# Fitting a minibinder to a ZP domain-containing protein

The binder covers a stretch of beta sheet and its neighboring loops on a ZP domain-containing protein from Nematocera. One strand of this 67-residue minibinder pairs with the sheet's edge, while its second helix lies across the sheet's face.

Target: MKTGRDDNTHVALKFMDSNERRVRETVYGREYTIKAELTQPNSTRDIRVRNCFAFSKRNTSIPLIDDRGCPLDNNIITRFRTNNDGTSSTAILKSMFKFPEGSEVHLQCDVVACRAGSTCPAEATCTGDASAYTKSGRALGQTDEGVMLAATTVFVLDPADAPRE

Starting binder: GRSIRIDGLELEEDDDGPSVTLRRPPDESEEEFRERIREAKEQVPEYFKDRPPLREEILAILDFRLR

Structure prediction before any mutation:
């Protein structure tokens, strides 16, 4: 199904549990998969995830993924890995956290959709010279479709309040 | 799912919950994009008046992008 001229592309950003089910409630300290996924079929598109932040309503924020697509702290989150079809990308949040202000955590990322085959930027290695990566990513990262800001909200339960599993 | 559009802000809902997308076209400046976000933010309270928790989630997202 082709929607190449349609600028209504939507990316769902989701937290997934170990059974690959989307959750809106998470448990402090547990591992989750964060998934960015094109919600409309598009066989010609890949995605790249960049600039992810977790934040509360009260101006507290934690940067998770930088503008190259690399984790700022690999002990917190892994890099995003795009699936073979390019229609989704996942990262592992190694230990769910909570802001002092309460249980609500918002996650927001930039997502670049690009045409498969020729225009998609190479995924960062996250281990090399930052100058070389930034230059390469910027030179190769431009697309004719712009950037999508994707966001979602989850609530973080203390382990004592979580369902037993 | 259901799709709602306000000045380029899209909300899509399904059984698994809502997601929000805001697209900045390649020829739109950051200031133009921020102005569209401000305009959308002004409409959110009325558009989602019957759904206060969702309204607050959307406002938090827009406010963060405007910082």
């Amino acid at each position: 199904m082709k929607t190449g001229r349609d600028d209504n592309t939507h990316v769902a950003l989701k937290f997934m549990d170990s059974n690959e089910r989307r959750v809106r409630e998470t448990v402090y300290g547990r591992e989750y998969t964060i998934k960015a996924e094109l919600t409309q079929p598009n066989s010609t598109r890949d995605i790249r995830v960049r600039n992810c932040f977790a934040f509360s309503k009260r101006n507290t924020s934690i940067p998770l993924i930088d503008d190259r697509g690399c984790p700022l702290d690999n002990n917190i989150i892994t890099r995003f890995r795009t699936n073979n079809d390019g229609t989704s990308s996942t990262a592992i949040l190694k230990s769910m956290f909570k802001f002092p202000e309460g249980s609500e955590v918002h996650l927001q990322c930039d997502v670049v959709a690009c045409r498969a085959g020729s225009t998609c930027p190479a995924e960062a290695t996250c281990t090399g010279d930052a100058s070389a990566y930034t230059k390469s990513g910027r030179a190769l990262g431009q697309t004719d479709e712009g950037v999508m800001l994707a966001a979602t909200t989850v609530f973080v339960l203390d382990p004592a309040d979580a369902p037993r599993e | 799912g259901r799709s709602i559009r306000i000045d380029g802000l899209e909300l899509e809902e399904d059984d698994d919950g809502p997601s929000v997308t805001l697209r900045r076209p390649p020829d739109e400046s950051e200031e133009e994009f921020r102005e569209r976000i401000r305009e959308a933010k002004e409409q959110v309270p009325e558009y989602f008046k019957d759904r206060p928790p969702l309204r607050e989630e959307i406002l938090a997202i827009l406010d963060f992008r405007l910082r």

All structures and binding outcomes here are computed rather than measured. Each candidate is made from, and compared with, the best design so far. Replaced residues are always the binder's, and the residues they contact are the target's.

## Aspartate 16 to tyrosine, serine 19 to valine, alanine 60 to leucine, phenylalanine 64 to tyrosine

Loop residues Asp16 and Ser19 touch target Arg22 and Ala12, respectively. On the helix, Ala60 meets His106, and Phe64 rests against Phe53, Phe55, Ser61 and Gln108. How do larger side chains fare?

Result: The candidate ranks worse. Tyr64 leaves Phe53 and Gln108 and hydrogen-bonds to the Asn59 backbone, while the loop loses hydrogen bonds to Arg22. Either shift could contribute.

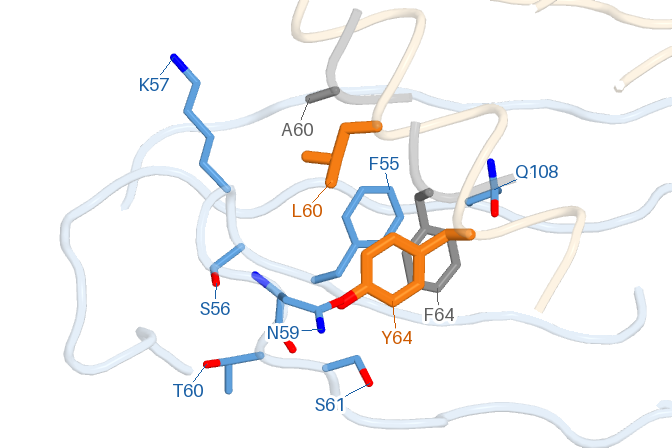
Phenylalanine 64 to tyrosine and alanine 60 to leucine near target Phe55 and Asn59, with old side chains gray, new ones orange and target residues blue. Throughout, dashed lines are the polar contacts of just the one model drawn; the text follows the consensus of the predictions, so the two can differ.

## Glutamate 10 to tryptophan, glutamate 12 to lysine, valine 20 to threonine, phenylalanine 64 to leucine

Both glutamates, on the second strand, touch target His10. Val20 pairs backbones with Ala151, and Phe64 meets Phe53 and Phe55. What happens when all four change?

Result: Predicted binding is far weaker. No reliable bound structure emerges, so contacts cannot identify the cause.

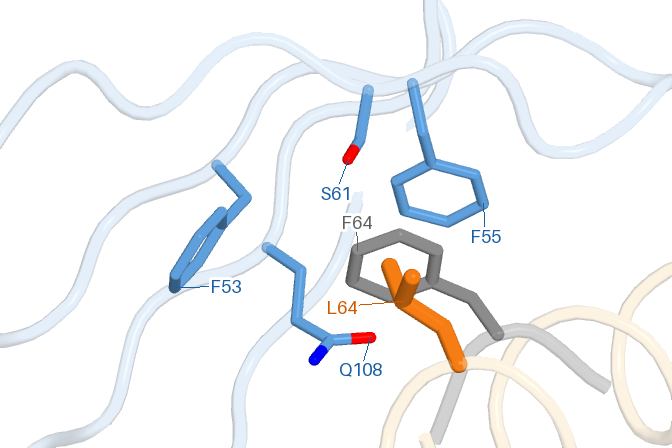
Phenylalanine 64 to leucine beside target Phe53 and Phe55.

## Leucine 22 to glutamate

Leu22, on the pairing strand, lies against target Leu149 and shares a backbone hydrogen bond with it. What does a charge do here?

Result: The ranking is essentially unchanged. Glu22 loses the packing but keeps the backbone bond, which may matter more. New hydrogen bonds from binder Arg65 might also compensate.

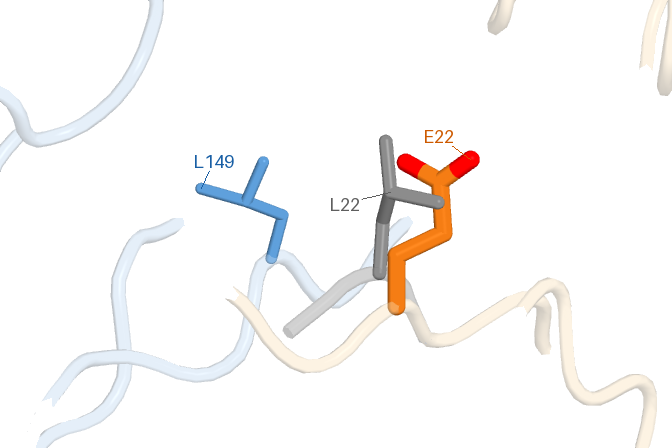
Leucine 22 to glutamate beside target Leu149.

## Glutamate 10 to proline

Glu10 leans on target His10. How does proline fare in this strand?

Result: Predicted affinity is about the same. Pro10 makes no lasting target contact, suggesting that the old one contributes little.

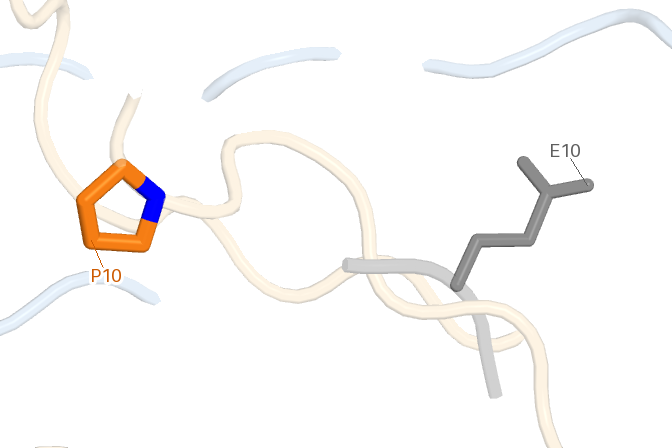
Glutamate 10 to proline, with the old binder overlaid on the new pose and no target residue near enough to draw.

## Proline 18 to alanine, leucine 22 to serine, arginine 24 to tyrosine, isoleucine 61 to arginine

Loop residue Pro18 contacts target Arg22 and Arg24. Binder Leu22 and Arg24 pair with Leu149 and Val147, and helix residue Ile61 touches Ala151. What is the combined effect?

Result: This candidate ranks far worse, and its placement is uncertain. Burying a charge at position 61 is one possible cause.

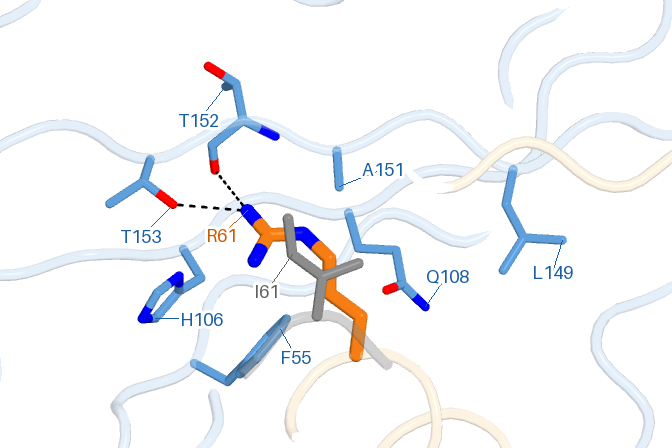
Isoleucine 61 to arginine near target Leu149 and Ala151.

## Isoleucine 61 to leucine

Ile61 sits over target Ala151. Does moving its side-chain branch matter?

Result: The design is predicted to bind worse. Leu61 keeps Ala151 and adds Gln108, but binder Ala60 loses His106. The different shape may shift how the helix sits.

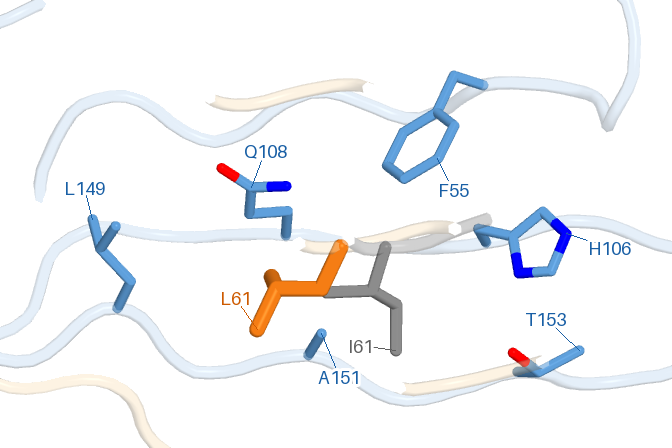
Isoleucine 61 to leucine near target Gln108 and Ala151.

## Glutamate 57 to asparagine

Helix residue Glu57 forms a salt bridge with target Arg24 and touches Thr153. What follows from removing its charge?

Result: Predicted binding stays roughly level. Asn57 touches His106 and Thr153 without the salt bridge, which therefore appears dispensable.

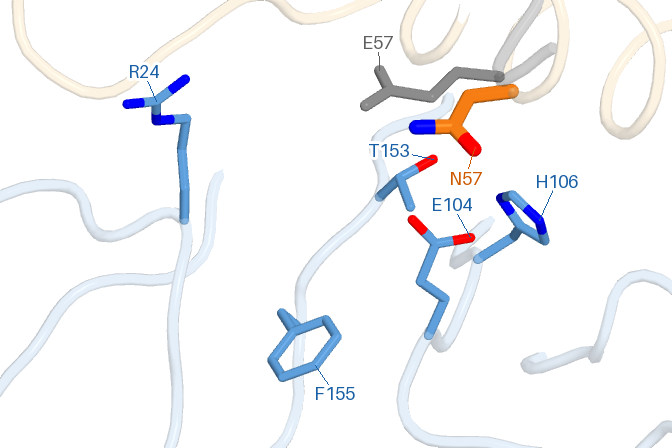
Glutamate 57 to asparagine near target Arg24, His106 and Thr153.

## Phenylalanine 64 to leucine

Phe64 contacts target Phe53, Phe55, Ser61 and Gln108. How does a nonaromatic hydrophobic residue compare?

Result: Predicted affinity is lower. Leu64 retains these partners except Ser61, but probably covers the aromatic patch less fully than a flat ring does.

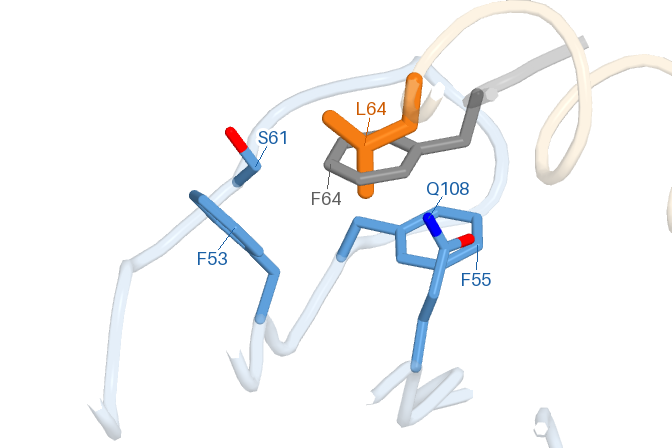
Phenylalanine 64 to leucine among target Phe53, Phe55, Ser61 and Gln108.

## Isoleucine 61 to arginine

Ile61 makes a nonpolar contact with target Ala151. What does arginine do on its own?

Result: The design ranks far worse, with no dependable docking arrangement. A long, charged side chain probably cannot fit between helix and sheet. This replacement could account for the earlier loss that included it.

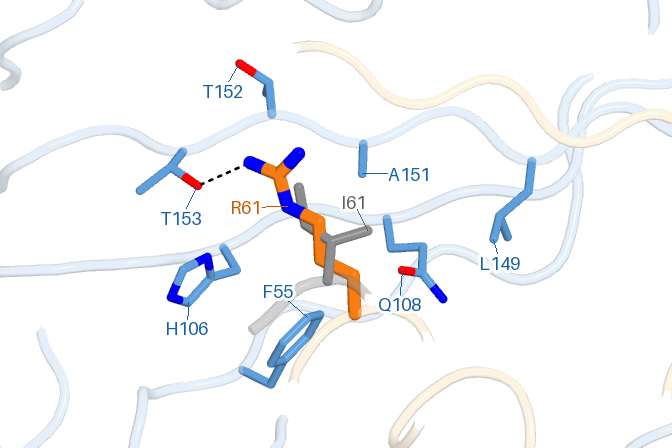
Isoleucine 61 to arginine near target Phe55 and Ala151.

## Glutamate 10 to glutamine, arginine 24 to phenylalanine, alanine 60 to threonine, phenylalanine 64 to isoleucine

Glu10 touches target His10, binder Arg24 pairs with Val147, Ala60 meets His106, and Phe64 covers the aromatic patch. How does this set compare?

Result: Predicted binding is weaker. The first three positions keep their contacts, while Ile64 touches only Phe55 and His106. The missing ring is the likeliest cause, though it is not isolated here.

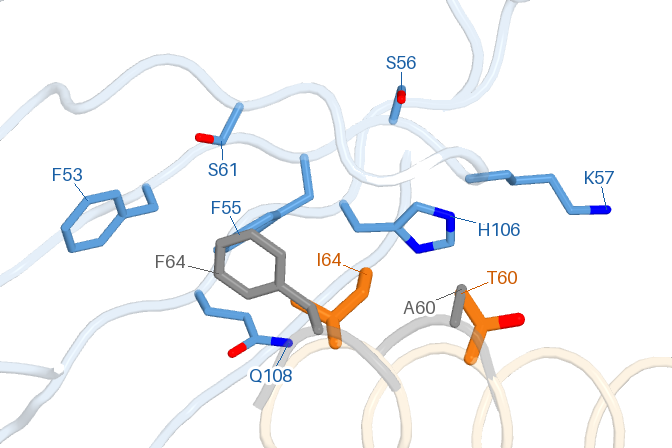
Phenylalanine 64 to isoleucine and alanine 60 to threonine near target Phe55 and His106.

## Phenylalanine 64 to serine

Phe64 lies against the rings of target Phe53 and Phe55. What happens with a small polar residue?

Result: Predicted affinity is far lower, and the binder cannot be placed with confidence. Serine presumably gives up the hydrophobic packing that leucine partly preserves.

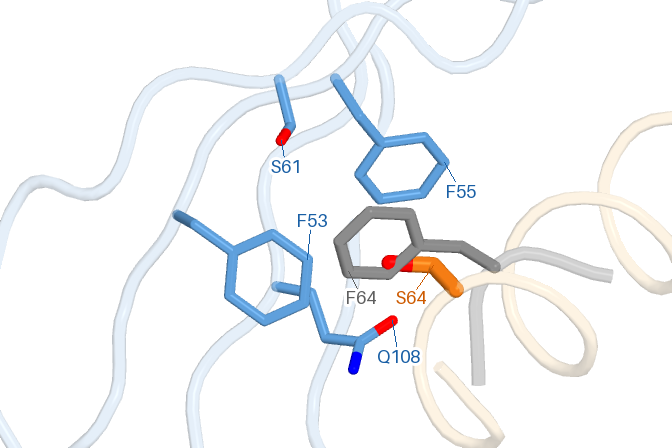
Phenylalanine 64 to serine beside target Phe53 and Phe55.

## Arginine 5 to histidine, glutamate 10 to glutamine, glutamate 12 to aspartate, phenylalanine 64 to leucine

Arg5, on the first strand, hydrogen-bonds to target Asn8, and Glu12 to Thr39. Both glutamates touch His10, and Phe64 occupies the aromatic patch. Where does this candidate rank?

Result: It ranks far worse, without a trustworthy bound model. The drop exceeds that for Leu64 alone, suggesting an added cost from the strand replacements.

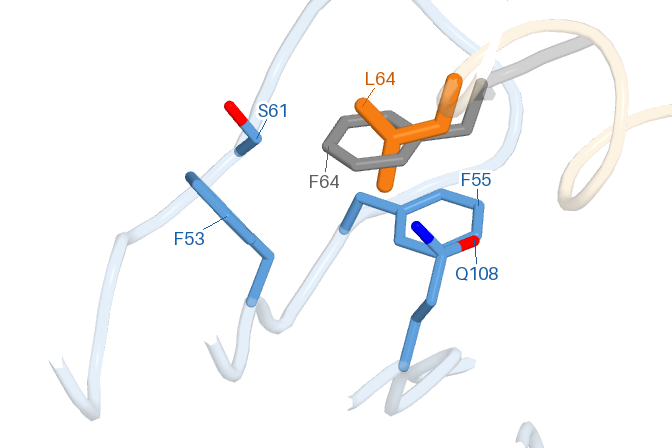
Phenylalanine 64 to leucine near target Phe53, Phe55 and Gln108.

## Glutamate 57 to phenylalanine

Glu57 touches target Thr153 and pairs its charge with target Arg24. What does an aromatic ring do in its place?

Result: The candidate is predicted to bind far better and becomes the best design so far. Phe57 gives up the salt bridge and spreads across His106, Ala151, Thr152 and Thr153, while binder Pro18 gains a backbone hydrogen bond to Thr152. Since asparagine changes little, the gain probably comes from the ring's broad packing more than from removing charge.

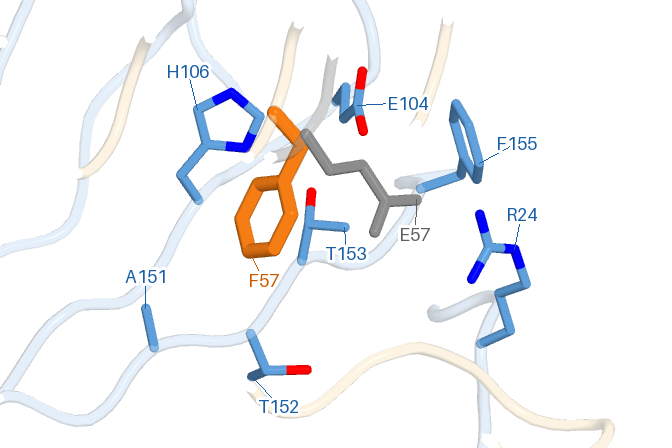
Glutamate 57 to phenylalanine near target His106, Ala151, Thr152 and Thr153.

## Glutamate 10 to valine, glycine 17 to proline, threonine 21 to serine, phenylalanine 57 to serine

Glu10 touches target His10, and the Gly17 backbone hydrogen-bonds to Arg22. Strand residue Thr21 meets Val11 and Ala150, while Phe57 covers the patch around His106. How do these replacements fare?

Result: Predicted affinity is lower, so Phe57 stays. Ser57 hydrogen-bonds to Glu104 but loses the ring's packing, plausibly the main cost among the four.

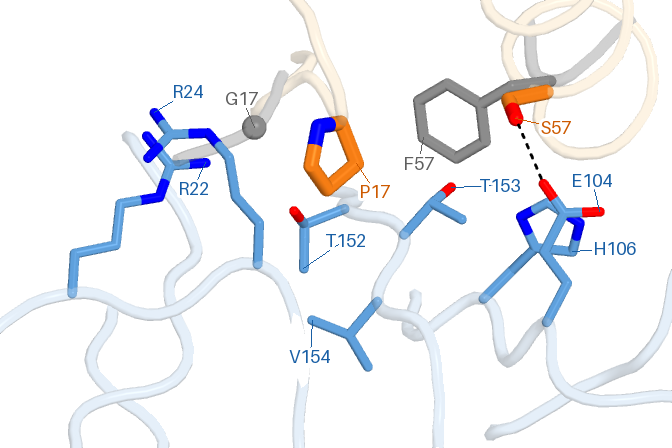
Phenylalanine 57 to serine and glycine 17 to proline near target Arg24, Glu104 and His106.

## Serine 3 to leucine, glycine 17 to proline, serine 19 to threonine, isoleucine 61 to valine

Ser3, on the first strand, has no regular partner. Gly17 hydrogen-bonds to target Arg22, Ser19 contacts Ala12, Leu13 and Arg22, and Ile61 now touches Phe55 and Ala151. What do these changes do together?

Result: Predicted binding is stronger, and all four are carried forward. Leu3 reaches His10, Pro17 nestles against target Arg22, Val23 and Arg24, Thr19 adds packing against Leu13, and Val61 keeps Ala151. Binder Asp15 and Asp16 gain salt bridges to the two arginines. Proline may steady the loop, but no single replacement can take the credit.

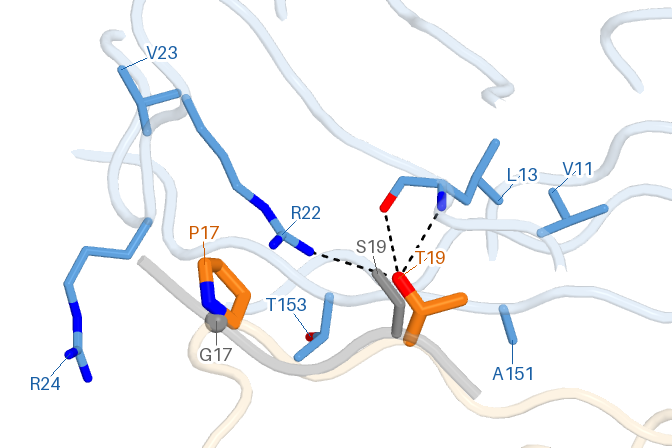
Serine 19 to threonine and glycine 17 to proline near target Leu13, Arg22 and Arg24.

## Aspartate 15 to tyrosine, proline 17 to glutamine, arginine 23 to lysine, arginine 67 to glutamine

Asp15 forms a salt bridge with target Arg22, and Pro17 lies along the same target loop. Binder Arg23 touches Met148, and terminal Arg67 meets Asn59. What is the outcome?

Result: The candidate ranks worse and is set aside. Tyr15 only grazes the target arginines. Losing the salt bridge and proline's rigidity may outweigh the new hydrogen bonds from Gln17 and Gln67.

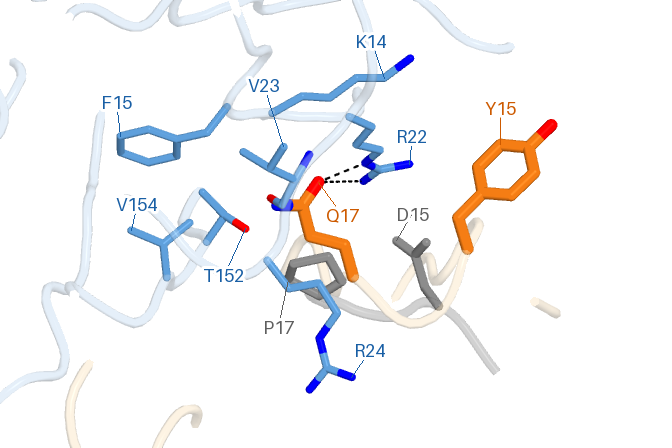
Proline 17 to glutamine and aspartate 15 to tyrosine near target Arg22, Val23 and Arg24.

## What this target wants from a binder

The best design overall carries Leu3, Pro17, Thr19, Phe57 and Val61. It is predicted to bind far better than the start, with a confidently modelled interface.

Final binder: GRLIRIDGLELEEDDDPPTVTLRRPPDESEEEFRERIREAKEQVPEYFKDRPPLREFILAVLDFRLR

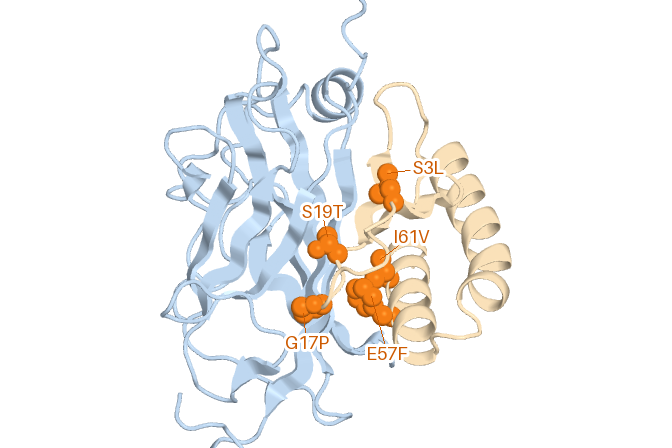
The final complex, with the target pale blue, the binder pale orange and side chains that differ from the start as orange spheres.

The predictions favor a strand whose positions 20, 22 and 24 pair backbones with target Ala151, Leu149 and Val147, beside a helix presenting two aromatic rings. Binder Phe57 covers target His106 and Thr153, and binder Phe64 covers target Phe53 and Phe55. Between them, position 61 appears to suit beta-branched isoleucine or valine. With less certainty, because the replacements came in groups, the predictions favor a loop with Asp15 and Pro17 facing the target arginines.

They disfavor leucine and especially arginine at binder position 61, and replacing either ring with a smaller side chain, above all a small polar one at position 64.